Engineer: The target is an NYN domain-containing protein from Fistulifera solaris, possibly just one domain of it, and the binder is a 65-residue minibinder.

Target sequence: MRCPMALLLEMALALQRERTTWYIDGHNLLGHKGTPRSVEALIQALEPIQGVEKIALILDSKLETDPLIQIQPCDNNVVLETVTLSRDISADDYIRQQIHEALPHTRIQVVTADRDLRRQVLQTKPVVRGVVNPVTFWRRYLPRLCGYKKPKQ

Starting binder: AFLEALAALLSFPRPTVEFRQDRARGRVEVAIENGATGERREFTLTREEARRFYYAAIFVRRVLN

Backbone model:
């Protein structure tokens, strides 16, 4: 019989395997037609999301004195975090490393318009469930994840 | 330092985690900030320790929110 802490760890790992983790390249999402025009607006739009394991919004650092990697929780949603990367780490490299290190049954979705990243991550283990275009994410997935339908505009 | 960093991560509500490279010493500086109080703890880890800590940090946030 396993100790209670080991059982809790196994349960947590099982829950992680059944829910999807989203990696969103923030700059890939900004500036497309119908998407938010600022990081602040993007974070606010993501705050209502539920029913996922994690949303990691990947951003570029503003200053060279900023940390190499900063992982910061968002105040209004426990599954949403920002990952701010220095100039030395590209969003593509970060995402590929997360996929490489993911547990075998982890379910991952990647939001990017980058064709090379799409090709590379789709060649990776079955853990990657798909690569979603930023406009498709904004128009189709986001309303679903927030539990409402967006009106046509 | 790894275990101490992990203990800080587990004890701080809503922690912010920062990684900085100390290229002169070939080490990684990890800073953990308490989201409720702003208390900040800093630790120097090897590259391998920092990598393991990074994945532990991801796991803790998913489970113990």
């Amino acid at each position: 019989m396993r100790c209670p802490m080991a059982l809790l760890l196994e349960m947590a790992l099982a829950l992680q395997r059944e829910r999807t983790t989203w990696y969103i390249d923030g700059h890939n999402l900004l500036g497309h037609k119908g998407t938010p025009r600022s990081v602040e607006a993007l974070i606010q739009a993501l705050e209502p999301i539920q029913g996922v394991e994690k949303i990691a919004l990947i951003l570029d650092s503003k200053l060279e004195t900023d940390p190499l990697i900063q992982i910061q929780p968002c105040d209004n949603n426990v599954v949403l975090e920002t990952v701010t990367l220095s100039r030395d780490i590209s969003a593509d490299d970060y995402i590929r490393q997360q996929i490489h290190e993911a547990l075998p049954h982890t379910r991952i979705q990647v939001v990017t318009a980058d064709r090379d990243l799409r090709r590379q991550v789709l060649q990776t283990k079955p853990v990657v469930r798909g690569v979603v275009n930023p406009v498709t994410f904004w128009r189709r997935y986001l309303p679903r994840l927030c539990g409402y339908k967006k009106p046509k505009q | 330092a790894f275990l101490e960093a992990l203990a800080a991560l587990l004890s701080f509500p809503r922690p912010t985690v920062e990684f900085r490279q100390d290229r002169a010493r070939g080490r990684v500086e990890v800073a953990i900030e308490n989201g409720a109080t702003g208390e900040r703890r800093e630790f120097t880890l090897t590259r391998e320790e920092a990598r393991r800590f990074y994945y532990a940090a991801i796991f803790v946030r998913r489970v113990l929110n």

Where is the site?

Analyst: It centres on the target strand from L68 to Q72, with acidic loops at either end and V79 and E81 on a nearby strand. The binder pairs its first strand with that stretch and lays its second helix alongside. Every structure and binding outcome here is computed, not measured.

Engineer: The starting binder is the working design. How does P15L+V17H, in its first strand, fare?

Analyst: It scores below the working design. Binder V17 makes a backbone hydrogen bond with target I71, which P15 only grazes. The variant has no reliable pose, so the cause is unclear.

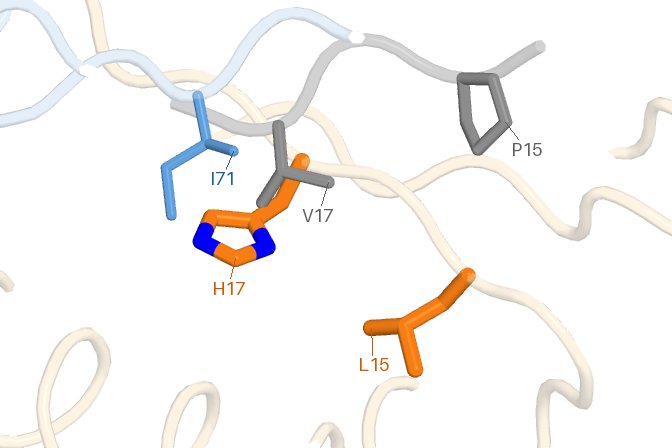
P15L+V17H near target I71, with old side chains gray, new ones orange and target residues blue. Throughout, dashed lines are the polar contacts of just the one model drawn; the text follows the consensus of the predictions, so the two can differ.

Engineer: What about E18R+R51I, in the first strand and second helix?

Analyst: That is a poorer predicted binder. Binder E18 lies against target P67 and hydrogen-bonds to Q70, while R51 forms a salt bridge with target E101. Isoleucine cannot keep that bridge, but the new pose is uncertain and either mutation could be responsible.

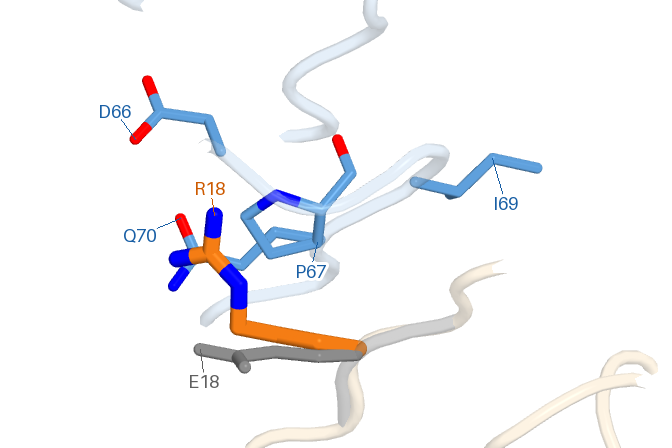
E18R laid onto the earlier pose, beside target D66, P67, I69 and Q70.

Engineer: And R51I with a loop mutation, R14L+R51I?

Analyst: It also scores below, without a dependable pose. Binder R14 pairs with target D75, so two bridging charges go together. Both trials containing R51I fall, but neither isolates it.

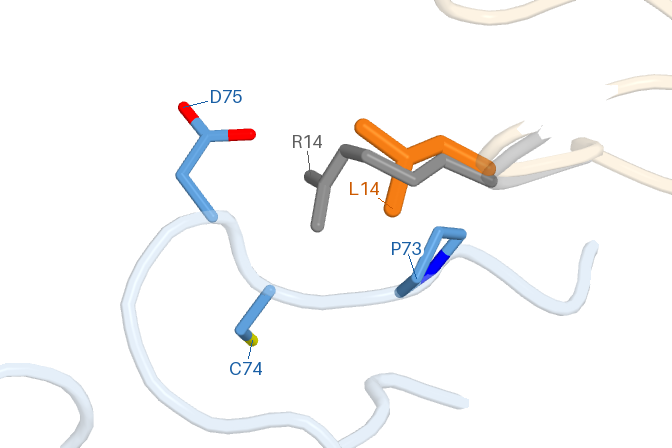
R14L laid onto the earlier pose, beside target P73, C74 and D75.

Engineer: What does R20K+F59M do?

Analyst: It gives a poorer predicted binder. Binder R20 hydrogen-bonds to the target's T65 backbone and touches P67; F59, in the second helix, rests on target L9 and A12. Lysine keeps the charge and methionine stays nonpolar, but their shapes differ, and the variant cannot be placed with confidence.

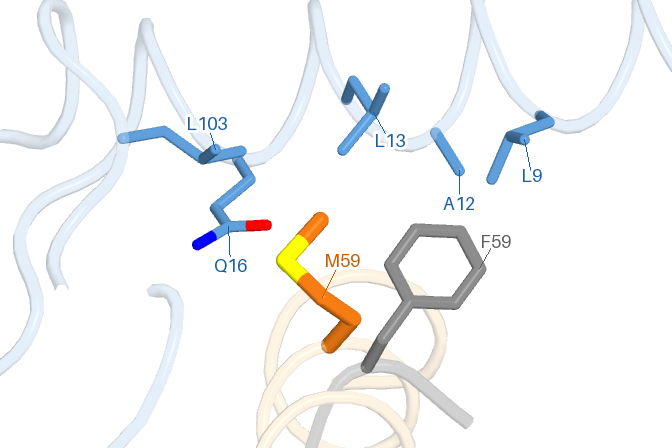
F59M from R20K+F59M laid onto the earlier pose, near target L9, A12 and L13.

Engineer: And with asparagine instead, R20N+F59M?

Analyst: This too scores below the working design, its pose unresolved. Asparagine gives up arginine's reach and charge, though the shared F59M could account for both results.

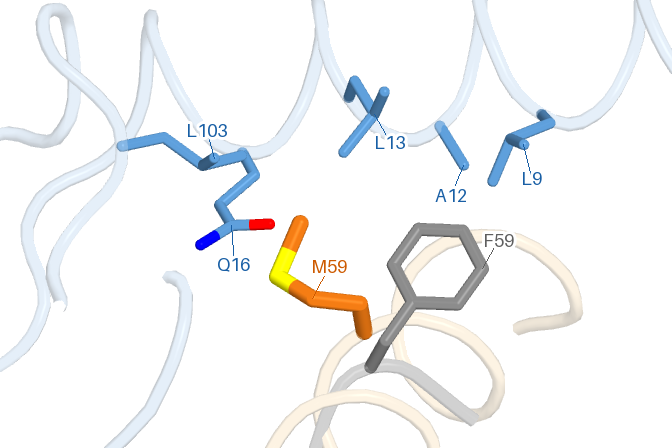
F59M from R20N+F59M laid onto the earlier pose, near target L9, A12 and L13.

Engineer: How about R52L+R61A, both in the second helix?

Analyst: It scores far above and becomes the working design. Binder R61 lies against target I71 and forms a salt bridge with E81; alanine instead meets P73 and V79. The binder repositions, with F19 reaching target I71 and R20 reaching L68 and the D66 backbone, while F19 loses its backbone bond to L68. A small side chain may let the helix settle onto this nonpolar patch. Position 52 makes no lasting target contact either way, but R52L could still contribute.

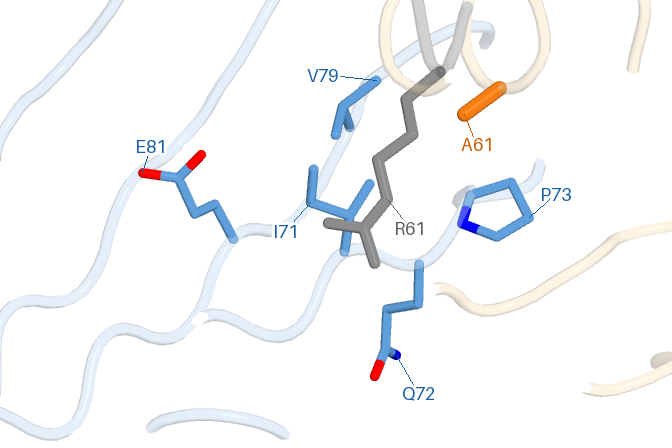
R61A among target I71, P73, V79 and E81.

Engineer: What happens with A61E+V63L in that helix?

Analyst: The result is a far poorer predicted binder, with no trustworthy pose. Glutamate would put a longer, charged side chain where binder A61 meets target P73 and V79, a plausible mismatch. Binder V63 has no consistent target contact, and its mutation's share is unknown.

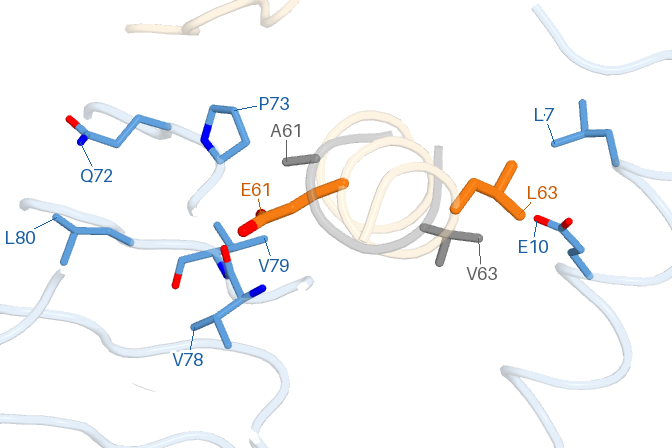
A61E+V63L laid onto the earlier pose, near target P73, V78 and V79.

Engineer: And Q21P+R62H, in strand and helix?

Analyst: That scores far below the working design. Binder Q21 makes a backbone hydrogen bond with target P67; proline, lacking an amide hydrogen, only rests against it. H62 bonds to the target's N77 backbone but gives up R62's salt bridge with E53. Either loss could matter.

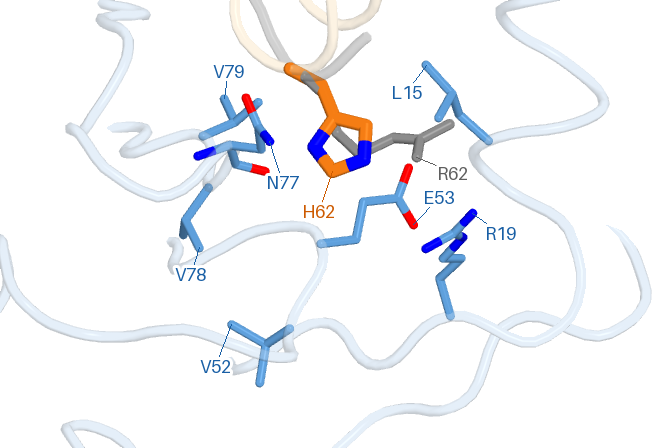
R62H near target E53, N77 and V79.

Engineer: What of the neighbouring helix mutations Y54M+Y55Q?

Analyst: They make a far poorer predicted binder. Binder Y54 hydrogen-bonds to target K54 and E81 while lying against I71; methionine just contacts I69. Binder position 55 trades target L103 for E101. The binder moves, recovering several of its starting strand contacts and losing those of F19 with I71 and R20 with L68.

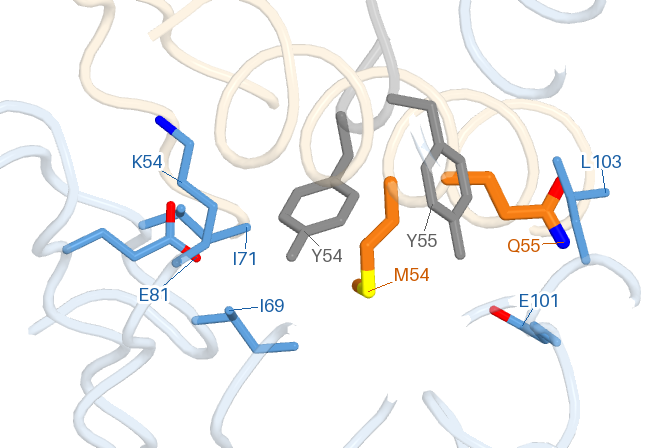
Y54M+Y55Q with target K54, I69, I71, E81, E101 and L103.

Engineer: How does F19M+L64V, in the strand and at the helix's end, compare?

Analyst: It scores about level, so the working design stays. Binder M19 keeps the backbone bond to target I69 but loses the ring's contacts with I69 and I71, and V64 no longer reaches target R2. Those side-chain contacts appear dispensable.

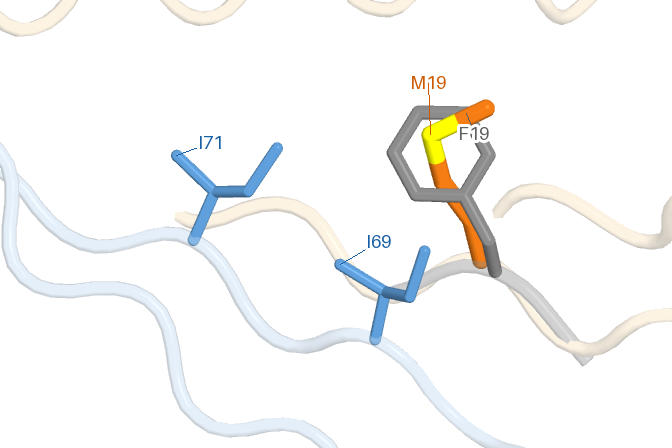
F19M beside target I69 and I71.

Engineer: And E18T+F19L, side by side in the strand?

Analyst: This better predicted binder becomes the working design, retaining R52L+R61A. Binder T18 keeps the hydrogen bond to target Q70 and adds contact with L68. L19 keeps both its backbone bond and side-chain contact with target I69. Binder R20 exchanges its bond to target D66 for a salt bridge with E64, while A61 loses touch with P73. Threonine favors strands and removes a negative charge near an acidic loop, which may help, but the mutations share the credit.

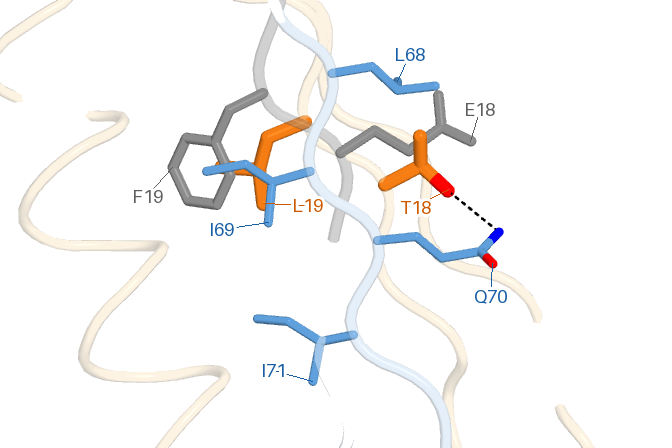
E18T+F19L along target L68, I69, Q70 and I71.

Engineer: What comes of R14K+R62E?

Analyst: It scores below the new working design. Binder K14 only brushes target P73 and D75, losing arginine's salt bridge with D75. E62 leaves target E53 for a bridge with R19 and contacts with L15 and V79. The new pairing apparently does not make up for the lost ones.

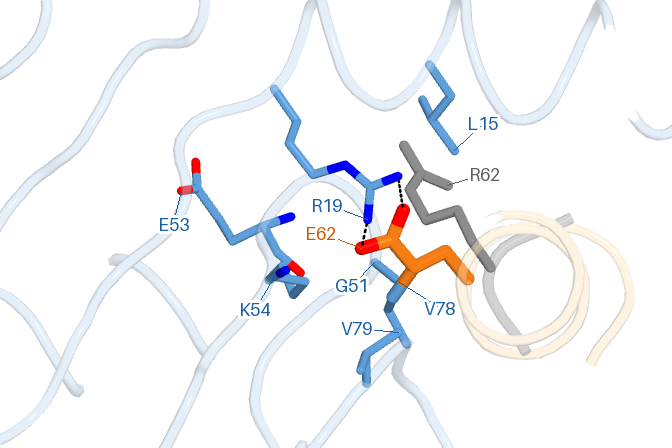
R62E near target L15, R19, E53 and V79.

Engineer: What about R23N+Y54R, in the loop after the strand and in the helix?

Analyst: It is a far poorer predicted binder. Binder R23 forms salt bridges with target D66 and D88 and hydrogen bonds with T65 and S86; asparagine keeps only a backbone bond to D66. Binder R54 pairs with target E81 but brings its positive charge close to K54. Tyrosine, being neutral, can bond to both, which may explain its fit.

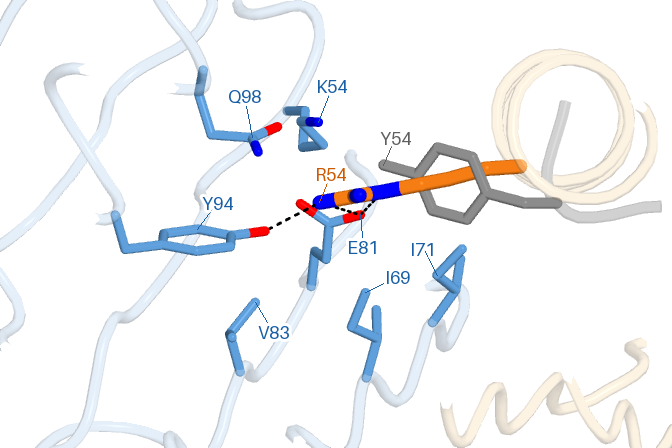
Y54R among target K54, I69, E81 and Y94.

Engineer: And V17I+I58S, in strand and helix?

Analyst: The pair scores far below. Binder I17 preserves the backbone bond to target I71. However, I58 covers target I71 and V79, whereas the small, polar serine merely skims K54. Binder L19 and Y54 also lose contacts, suggesting a looser nonpolar centre.

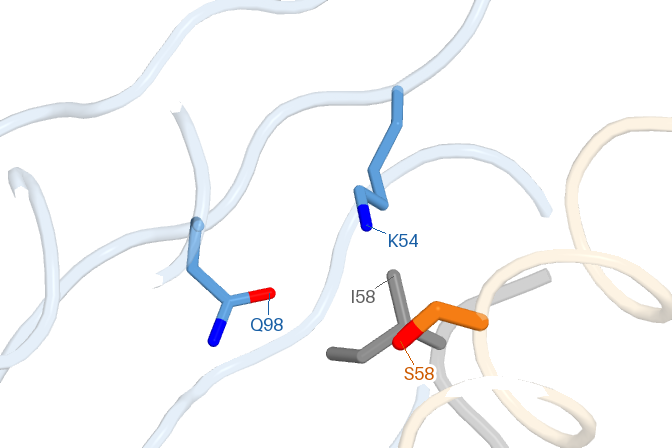
I58S near target K54 and Q98, with the old binder laid onto the new pose.

Engineer: How does R20A+F59M do?

Analyst: Far below the working design is where it scores. Alanine at binder position 20 loses the salt bridge with target E64 and hardly reaches L68. Position 59 now has no persistent target contact with either residue, which points toward R20A, though no trial separates F59M from a mutation at 20.

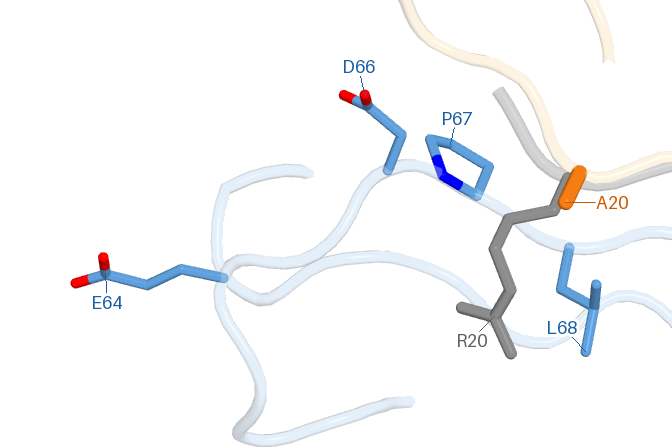
R20A beside target E64, D66, P67 and L68.

Engineer: What about R23Y+A61W?

Analyst: That makes a far poorer predicted binder. Binder Y23 lies against target P67 and I89 but loses arginine's salt bridges and hydrogen bonds. W61 reaches target I71, P73 and V79, yet binder I58 loses contact with I71, so the large ring may crowd the helix. Added nonpolar contact does not rescue this pair.

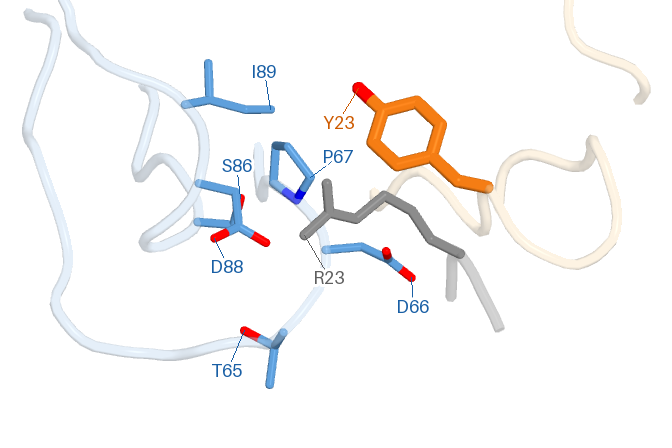
R23Y near target D66, P67, D88 and I89.

Engineer: And P15A+V17I in the strand?

Analyst: It scores about the same, and the working design stands. Binder A15, like proline, only skirts target I71 to P73, and I17 keeps the backbone bond to I71. Binder R20 loses its bridge with target E64, so that bridge alone seems inessential. Since V17I is tolerated here, I58S is the likelier cause of the drop with V17I+I58S.

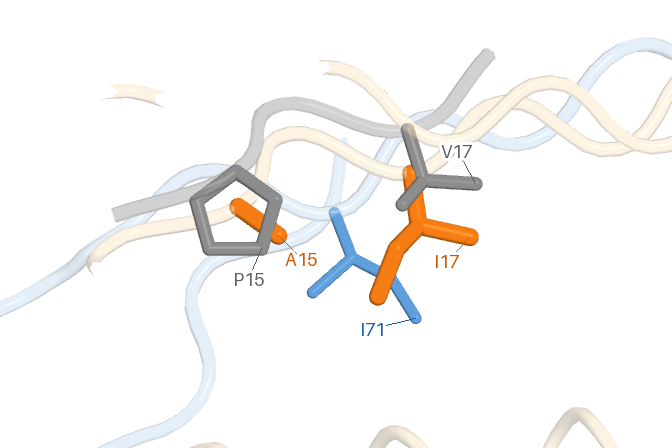
P15A+V17I beside target I71.

Engineer: Which design is best overall?

Analyst: The one carrying E18T+F19L+R52L+R61A, which scores far above the start and has a confidently predicted interface.

Final binder: AFLEALAALLSFPRPTVTLRQDRARGRVEVAIENGATGERREFTLTREEARLFYYAAIFVARVLN

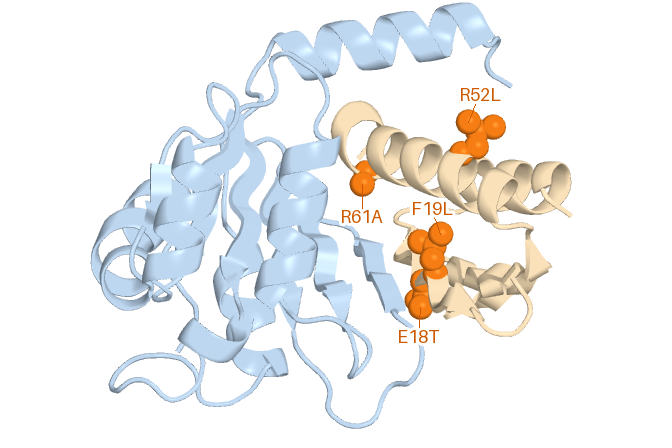
The final complex, with the target pale blue, the binder pale orange and side chains that differ from the start as orange spheres.

Engineer: So what does this target want from a binder?

Analyst: The predictions favor a strand whose backbone pairs at binder positions 17, 19 and 21 with target I71, I69 and P67. Valine or isoleucine serves at 17, and threonine at 18 with leucine at 19 does best. On the helix, they favor tyrosine at 54 to bond with target K54 and E81, nonpolar isoleucine at 58 over I71 and V79, and small alanine at 61. Around the rim, they favor arginines at binder positions 14, 20, 23 and 62, facing target D75, E64, the D66 and D88 pair, and E53 respectively.

They weigh against replacing those arginines, and against proline at 21, methionine or arginine at 54, serine at 58, and bulk or charge at 61. Because every trial pairs two mutations, these preferences at single positions remain inferences.